# Antibody mutations at the KH domain of Era

The target was the type-2 KH domain of the GTPase Era from Lactobacillus delbrueckii subsp. bulgaricus. The site spanned helices, a connecting loop and neighbouring strands, with many lysines and arginines. The binder was an antibody Fv, numbered here sequentially along each chain. All structures and outcomes were computed, and none was tested in the laboratory.

Target: IREQILRLTDQEVPHSTAVWVDQMNQRINGKLQIDATIFVEKDGQKRIIIGQRGSMIKQIGMRSRKEIENLLGEKVNLKLWVKVRR

Starting design: VH: QVQLQQSGAELMKPGASVKISCKATGYSFDDYYIEWVKQRPGHGLEWIGEIYPGLGTANYNEKFKGKATFTADTSSNTAYMQLSSLTSEDSAVYYCARGNLRDFNLIDYWGQGTSVTVSS VL: DIKMTQSPSSMYASLGERVTITCKASQDIDDNISWFQQKPGKSPKTLIYRTDNLQDGVPSRFSGSGSGQDYSLTISSLEYEDMGIYYCLQDNVGPYTFGSGTKLEIK

The two are predicted to dock like this:
Amino acid sequence: IREQILRLTDQEVPHSTAVWVDQMNQRINGKLQIDATIFVEKDGQKRIIIGQRGSMIKQIGMRSRKEIENLLGEKVNLKLWVKVRR
Amino acid sequence: QVQLQQSGAELMKPGASVKISCKATGYSFDDYYIEWVKQRPGHGLEWIGEIYPGLGTANYNEKFKGKATFTADTSSNTAYMQLSSLTSEDSAVYYCARGNLRDFNLIDYWGQGTSVTVSS
Amino acid sequence: DIKMTQSPSSMYASLGERVTITCKASQDIDDNISWFQQKPGKSPKTLIYRTDNLQDGVPSRFSGSGSGQDYSLTISSLEYEDMGIYYCLQDNVGPYTFGSGTKLEIK
């Protein structure tokens, strides 16, 4: 499951250097919480991923959440962070 | 502790311009959106637009294009909204608020509001 | 623009009552709804985001539900401090739009 989530997230994030799943926990009422970080090498790449109003990162998150929900058959909250790894 | 401190109330004449400040403390100002919201008695709440201080990019509700202009000063952690060509329709309380992209939470914290009154 | 139809516009309720406030969107907003509380003389305060996520510091008697076009805010047991005006907000498609508000008064 964790490996499949990483693969889906990598497909949705062009030109990233890495994607890391920080946590995957079940909340009360059964909703799966997934925290993930997209690592890029440079500040310019962070700017591209955040885009206008964060529209790129929002689109990546919404599409990834939907695909993960379809795969697992349950609702998911996905939190995404973009960090520069040197 | 996240805090958004807005400038004080303004009494303005029609046709003037006003600039409202929003000073952020307690978080990384460059990494969060600042949202601007208008509240008129009897008209509820309206989203004016937003600015991402780290990139300086702004998105406006089309209704407020030409009326509102956003800027941000990352050295002082302060966002600004300028309202131009003031009319009585611009009399309202204006809020700044923080947008949290990580949680996809458009507004997680609100400023205290700035009252603008346009009279004459 | 997405229209948010909020109901009721005002209501009276007793302490300890279960209160439900609804918002209907003019199109599917994919769970992208937030709820706010505004007490008299104060700025709004975020209660819930993305349908059912409780903002930190908000009492657990507040909950959100819904999908597609139909969403609700529920207070399981009304307390005196819950008096105020409640607003929903969609952030699925810009421009982001608020509901017209629900004034909650306690008898």

## The heavy-chain loops and their light-chain neighbours

Trial 1 changed heavy-chain Asp31 to Glu, Tyr52 to Phe and Arg102 to Pro, and light-chain Asn32 to Trp. Predicted binding was far stronger, and this became the current lead. The longer heavy-chain Glu31 reached target Lys46 for a salt bridge and touched Trp81, while heavy-chain Phe52 lay against target Lys46 and Ile50. Heavy-chain Pro102 kept arginine's backbone hydrogen bond to target Leu80 and its contact with Trp81, perhaps while stiffening the loop. Light-chain Trp32 covered target Lys58 and Met62, where asparagine had only grazed Met62. No mutation could be credited alone.

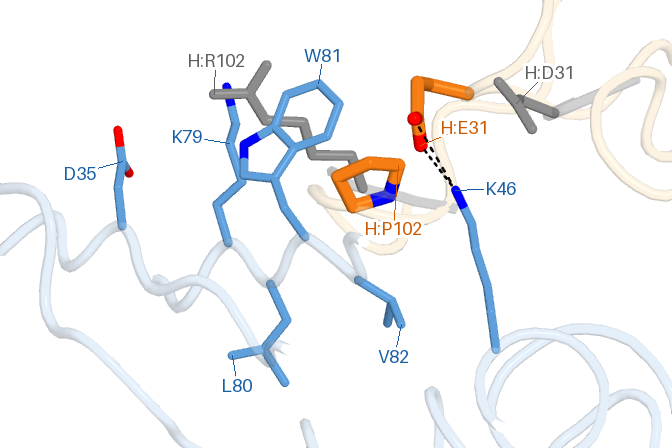
Heavy-chain Arg102 to Pro and Asp31 to Glu near target Lys46, Leu80 and Trp81, with old side chains gray, new ones orange and target residues blue. In every panel, a dashed line is a polar contact in that particular model; the text goes by what most predictions agree on, which may be fewer bonds.

Trial 2 changed heavy-chain Asp103 to Glu and Phe104 to Ser, and light-chain Tyr49 and Asn53 both to Glu. It was far inferior by the score and could not be placed reliably. Heavy-chain Phe104 had nestled among target Ile57, Lys58, Gly61 and Leu80, a surface serine was probably too small and polar to cover.

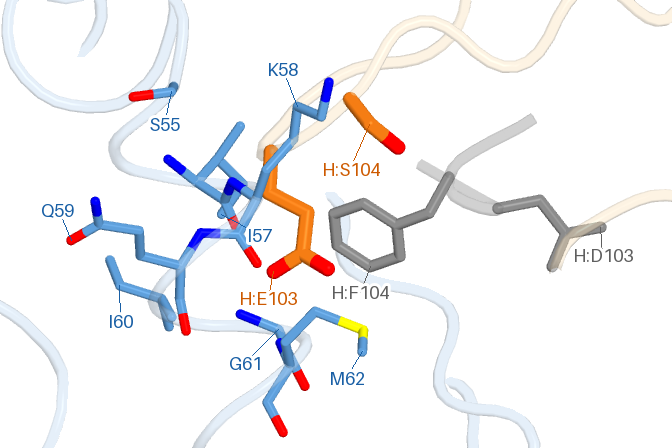
Heavy-chain Asp103 to Glu and Phe104 to Ser, overlaid on the earlier pose near target Ile57, Lys58 and Gly61.

Trial 3 combined heavy-chain Thr57 to Ile and Asp103 to Asn with light-chain Asp31 to Glu and Thr51 to Ala. The set was expected to help and was carried forward. Heavy-chain Ile57 rested against target Arg47 and Gly51, offering more nonpolar surface than threonine, and light-chain Glu31 gained a salt bridge to target Arg65. These gains may have outweighed the lost hydrogen bond from heavy-chain position 103 to target Asn77.

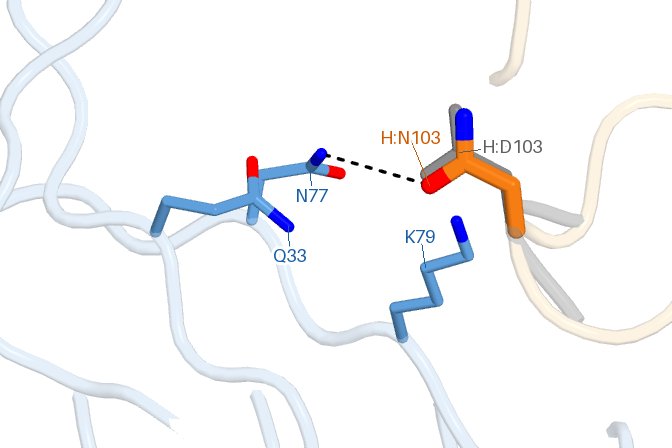
Heavy-chain Asp103 to Asn near target Gln33, Asn77 and Lys79.

Trial 4 changed heavy-chain Tyr33 to Phe, Asn59 to Phe and Leu101 to Tyr, and light-chain Gly94 to Tyr. Predicted binding was weaker. The phenylalanines, lacking polar groups, gave up hydrogen bonds to the target backbone at Ile50 and Gly51. Heavy-chain Tyr101 lost leucine's contacts with target Gly54, Ile57 and Lys58. New bonds from the introduced tyrosines to the target backbone apparently did not compensate.

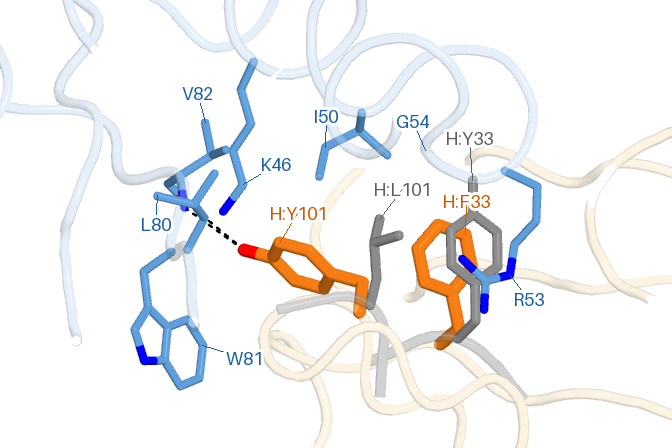
Heavy-chain Leu101 to Tyr and Tyr33 to Phe near target Ile50, Gly54 and Val82.

In trial 5, heavy-chain Tyr33 to Phe, Leu55 to Gly and Pro102 to Leu accompanied light-chain Arg50 to Ile. This was expected to be a much weaker binder, with no dependable placement. The mutations removed side-chain hydrogen bonding to target Ile50 and Asn77, along with the leucine that had covered target Lys46 and Arg47.

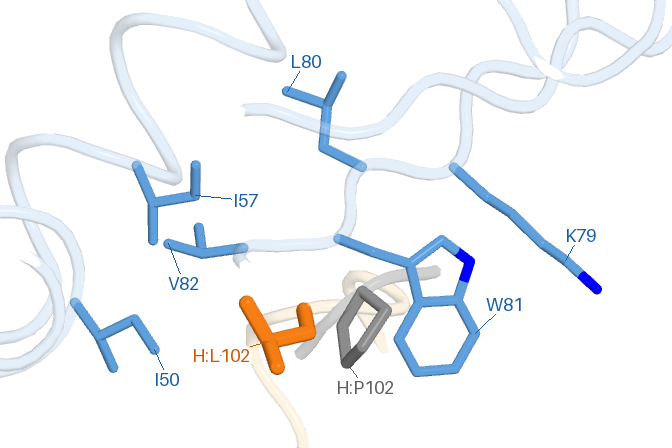
Heavy-chain Pro102 to Leu near target Lys79, Leu80 and Trp81.

Trial 6 changed heavy-chain Tyr32 to Phe, Phe52 to Tyr and Ala58 to Thr, and light-chain Asp30 to Gly. Superior by the score, it became the current lead. Restored heavy-chain Tyr52 hydrogen-bonded to target Lys46 while keeping its ring against Ile50, a plausible source of the gain. Heavy-chain Phe32 still touched target Trp81, and heavy-chain Thr58 made no lasting contact. Light-chain Gly30 gave up a salt bridge to target Lys66, which therefore seemed dispensable.

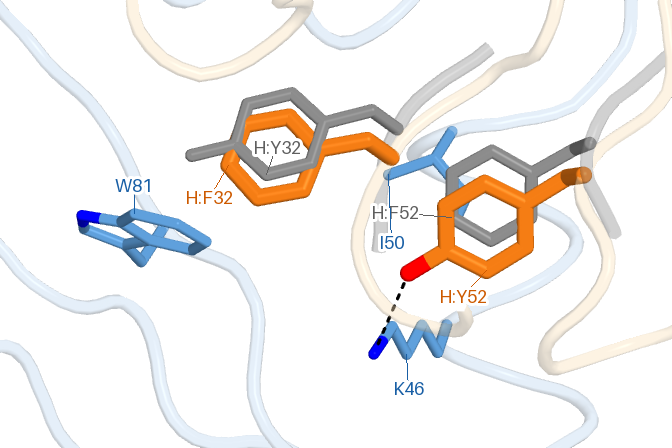
Heavy-chain Phe52 to Tyr and Tyr32 to Phe near target Lys46, Ile50 and Trp81.

## The strand edge and the basic helices

Trial 7 changed heavy-chain Leu55 to Ile and Pro102 to Ser, and light-chain Asp91 to Ser and Gly94 to Leu. Predicted binding was far weaker, and the complex was too uncertain to interpret. Possible causes included a looser heavy-chain loop and removal of the salt bridge between light-chain Asp91 and target Lys58.

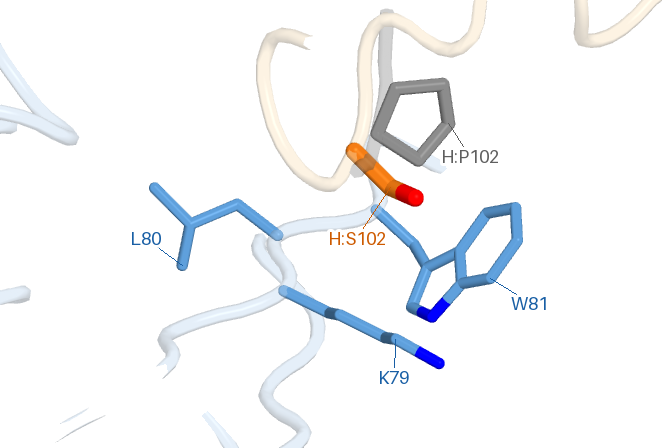
Heavy-chain Pro102 to Ser near target Lys79, Leu80 and Trp81.

Trial 8 paired heavy-chain Tyr33 to Trp, Glu50 to Ile and Pro102 to Ala with light-chain Gly94 to Glu. The combination was expected to hurt greatly. Light-chain Glu94 gained a salt bridge to target Arg53, but light-chain Asp91 lost its own to target Lys58. Heavy-chain Trp33 did not reproduce tyrosine's hydrogen bond to target Ile50, and heavy-chain Ala102 kept the backbone bond but lost contact with target Lys79.

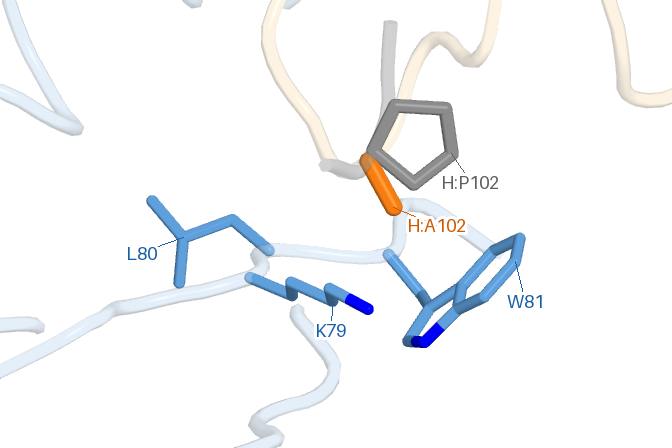
Heavy-chain Pro102 to Ala near target Lys79, Leu80 and Trp81.

Trial 9 changed heavy-chain Glu31 to Asp and Tyr52 to Glu, and light-chain Glu31 to Trp and Asp56 to Ile. It was much inferior by the score. Heavy-chain Asp31 lost the salt bridge to target Lys46, probably for lack of reach. Heavy-chain Glu52 only brushed that lysine and left target Ile50, suggesting that opposite charge could not replace an aromatic ring.

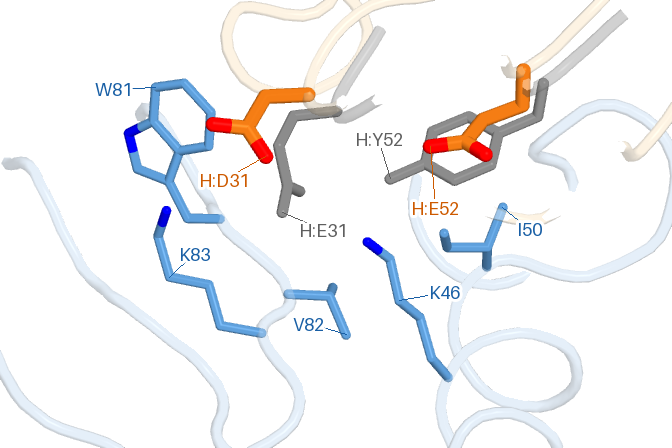
Heavy-chain Glu31 to Asp and Tyr52 to Glu near target Lys46, Ile50 and Trp81.

In trial 10, heavy-chain Phe104 to Asp came with light-chain Glu31 to Tyr, Gly94 to Tyr and Tyr96 to Asp. A far weaker binder was predicted. Heavy-chain Asp104 touched target Lys79 instead of the largely nonpolar patch around Ile57. Light-chain Asp96 formed a salt bridge with target Arg53 but surrendered tyrosine's hydrogen bonds to that residue's backbone and to target Lys58.

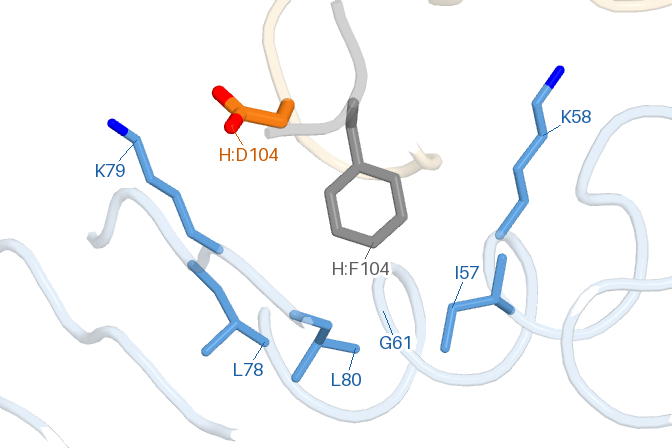
Heavy-chain Phe104 to Asp near target Ile57, Lys58, Lys79 and Leu80.

Trial 11 changed heavy-chain Glu31 to Lys, Pro102 to Gly and Asn103 to Ser, and light-chain Asp52 to Tyr. Predicted binding was much weaker, and no credible arrangement emerged. The acids that had paired with target Lys46 and Lys31 were gone, and the new lysine may have repelled target Lys46.

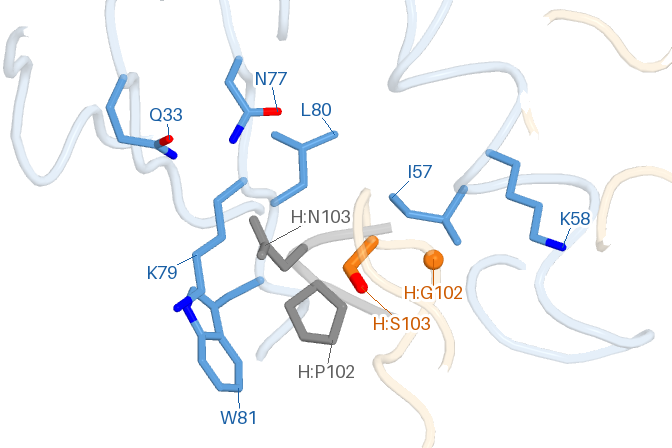
Heavy-chain Pro102 to Gly and Asn103 to Ser, overlaid on the earlier pose near target Lys79, Leu80 and Trp81.

Trial 12 changed heavy-chain Tyr52 to Ile, Asn59 to Lys and Asn103 to Phe, and light-chain Asn53 to Asp. These mutations were expected to hurt severely, and the antibody's position was unresolved. Isoleucine could not supply tyrosine's hydrogen bond to target Lys46, and heavy-chain Lys59 may have put positive charge against target Arg53.

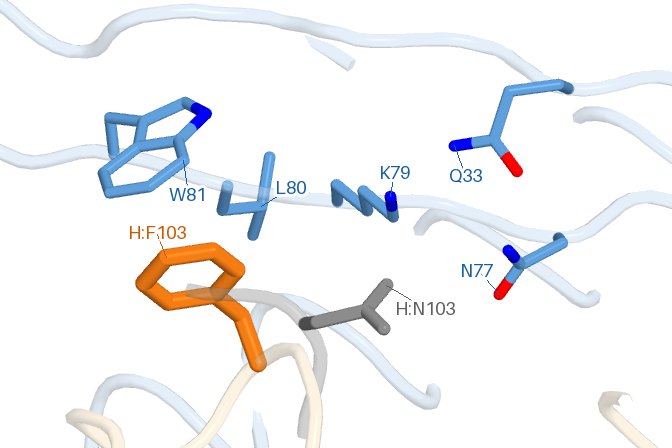
Heavy-chain Asn103 to Phe near target Gln33, Asn77 and Lys79.

## The light-chain flank near target Arg65 and Asn77

Trial 13 combined heavy-chain Ile57 to Val and Pro102 to Leu with light-chain Tyr49 to Asp and Arg50 to Asn. By the score it was far inferior, and the antibody shifted. Heavy-chain Leu102 lacked the backbone bond to target Leu80, the shorter heavy-chain Val57 missed target Ile50 and Gly51, and light-chain Asn50 made no hydrogen bond to target Asn77.

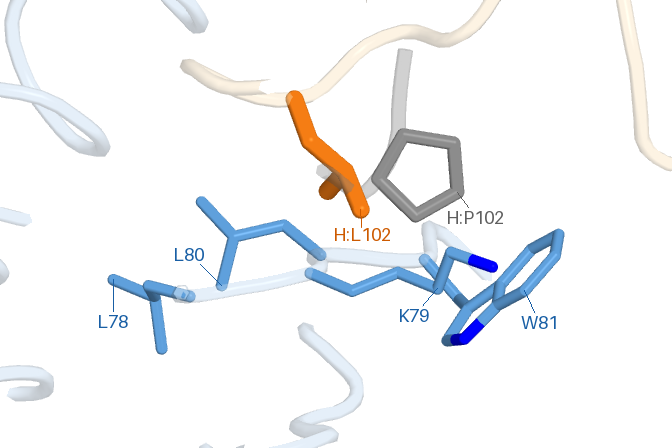
Heavy-chain Pro102 to Leu near target Lys79, Leu80 and Trp81, with the old binder overlaid on the new pose.

Trial 14 changed light-chain Tyr49 to Gln, Arg50 to Lys, Gly94 to Arg and Tyr96 to Ala. Modelled binding was far weaker. Light-chain Lys50 remained near the like charge of target Arg65 without bonding to Asn77. Light-chain Ala96 lost tyrosine's hold on target Arg53 and Lys58, and light-chain Arg94 brought a probably repulsive charge near that lysine.

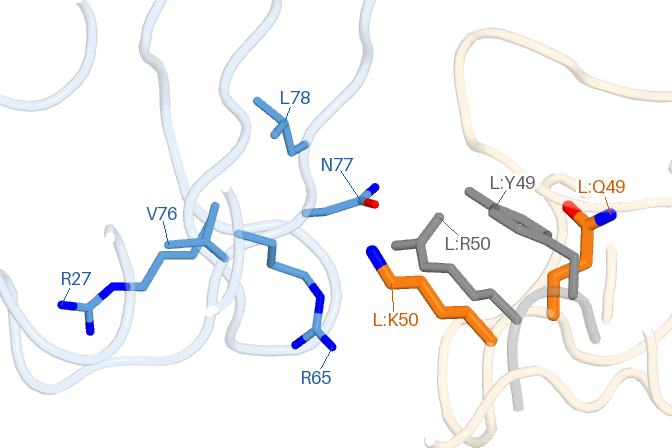
Light-chain Arg50 to Lys and Tyr49 to Gln near target Arg65 and Asn77.

Trial 15 changed heavy-chain Asn59 to Tyr and Phe104 to His, and light-chain Arg50 to Tyr and Tyr96 to Asp. The result was expected to bind much more weakly. Heavy-chain His104, smaller and more polar than phenylalanine, held no stable contact. Light-chain Asp96 and heavy-chain Glu50 formed salt bridges with target Arg53, but hydrogen bonds to target Ile50 and Asn77 from heavy-chain Tyr33 and light-chain position 50 disappeared.

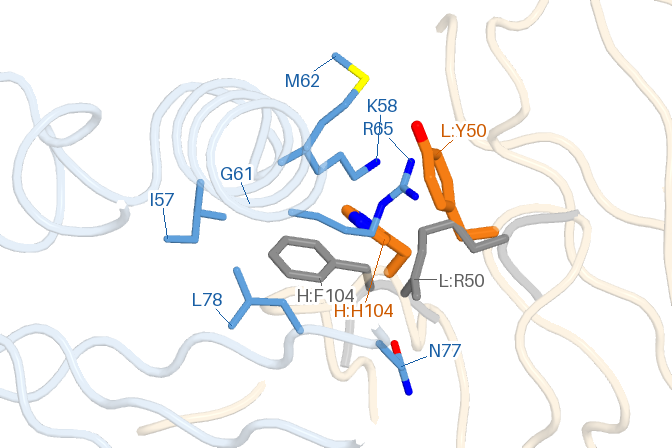
Heavy-chain Phe104 to His and light-chain Arg50 to Tyr near target Lys58, Gly61, Arg65 and Asn77.

## The surface around target Ile50 and Ile57

Trial 16 changed heavy-chain Ile57 to Tyr and Phe104 to Asn, and light-chain Leu54 to Gln and Asp91 to Leu. It was greatly inferior by the score and yielded no trustworthy complex. Removing both the ring and the acid that had engaged target Lys58 was a plausible cause.

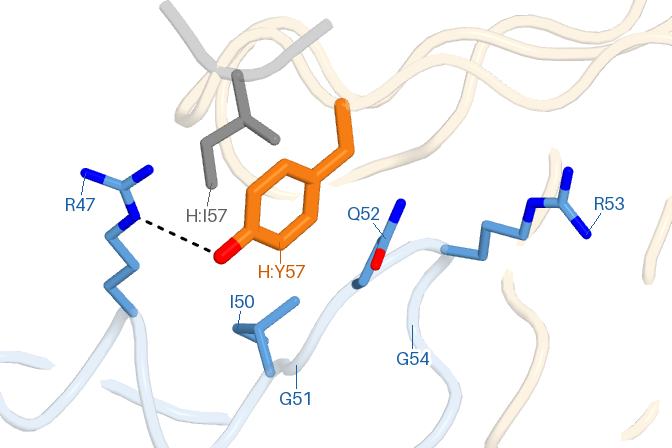
Heavy-chain Ile57 to Tyr near target Arg47, Ile50 and Gly51.

In trial 17, heavy-chain Pro102 to Tyr joined light-chain Asn53 to Ser, Asp91 to Leu and Gly94 to Arg. Predicted binding was far weaker. Heavy-chain Tyr102 kept the backbone bond and reached target Ile57 and Val82, so its contacts did not explain the decline. Charge may have mattered more: light-chain Leu91 lost the salt bridge to target Lys58, and light-chain Arg94 lay against target Arg53.

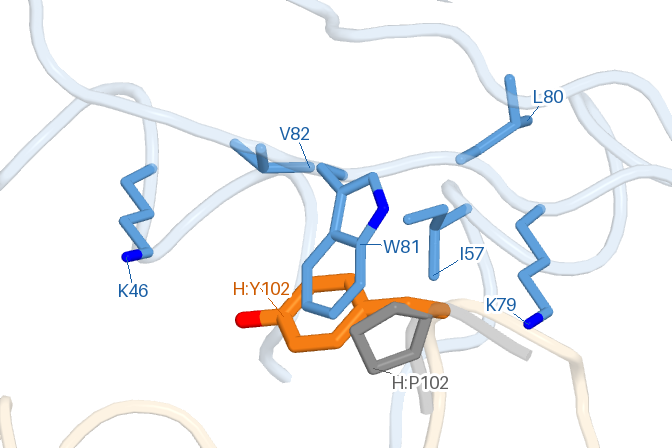
Heavy-chain Pro102 to Tyr near target Ile57, Leu80, Trp81 and Val82.

Trial 18 changed heavy-chain Asn59 to Trp, Leu101 to Ser and Asn103 to Gly, and light-chain Arg50 to Glu. The set was expected to hurt greatly, and the antibody moved. Heavy-chain Ser101 bonded to the backbone of target Leu80 but abandoned leucine's contacts with target Ile50, Gly54, Ile57 and Lys58. Light-chain Glu50 removed the like charge near target Arg65 without gaining a salt bridge.

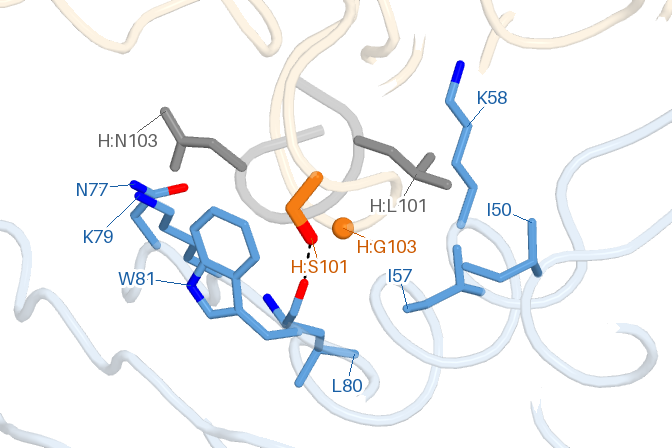
Heavy-chain Leu101 to Ser and Asn103 to Gly near target Ile50, Ile57, Lys79 and Leu80.

## The whole interface

The best design came from trial 6 and accumulated the mutations of trials 1, 3 and 6, with heavy-chain position 52 back at tyrosine. Its predicted binding was far stronger than the starting design's, although confidence in the modelled interface was moderate.

Final design: VH: QVQLQQSGAELMKPGASVKISCKATGYSFDEFYIEWVKQRPGHGLEWIGEIYPGLGITNYNEKFKGKATFTADTSSNTAYMQLSSLTSEDSAVYYCARGNLPNFNLIDYWGQGTSVTVSS VL: DIKMTQSPSSMYASLGERVTITCKASQDIGEWISWFQQKPGKSPKTLIYRADNLQDGVPSRFSGSGSGQDYSLTISSLEYEDMGIYYCLQDNVGPYTFGSGTKLEIK

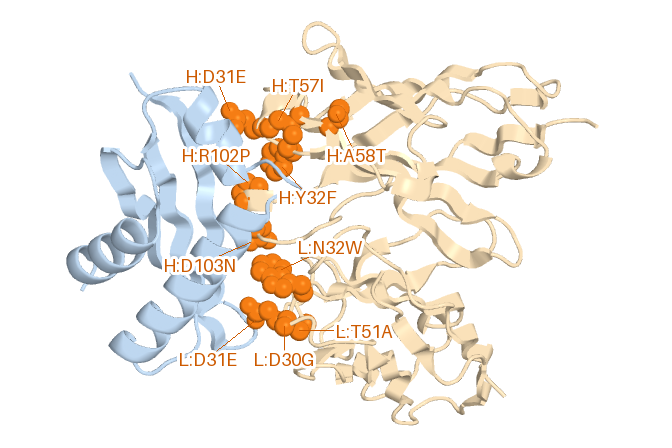
The final complex, with the target pale blue, the binder pale orange and side chains differing from the start as orange spheres.

Because mutations always came in groups, preferences at single positions remained inferences. The predictions favored a nonpolar core of heavy-chain Leu101, Pro102 and Phe104, spanning target Ile50, Ile57 and Trp81 with a backbone bond to Leu80. Around it, they favored acids that reached target lysines: heavy-chain Glu31 for Lys46, light-chain Asp91 for Lys58 and light-chain Asp52 for Lys31. They also favored hydrogen-bonding tyrosines at heavy-chain positions 33 and 52 and light-chain position 96, aliphatic heavy-chain Leu55 and Ile57 along target Arg47, and a broad ring at light-chain position 32.

The predictions disfavored designs that put small or polar residues in the core, replaced the proline, or added positive charge near target Lys46, Arg53 or Lys58. Although the site was basic, new salt bridges did not rescue designs that had lost close packing and hydrogen bonds.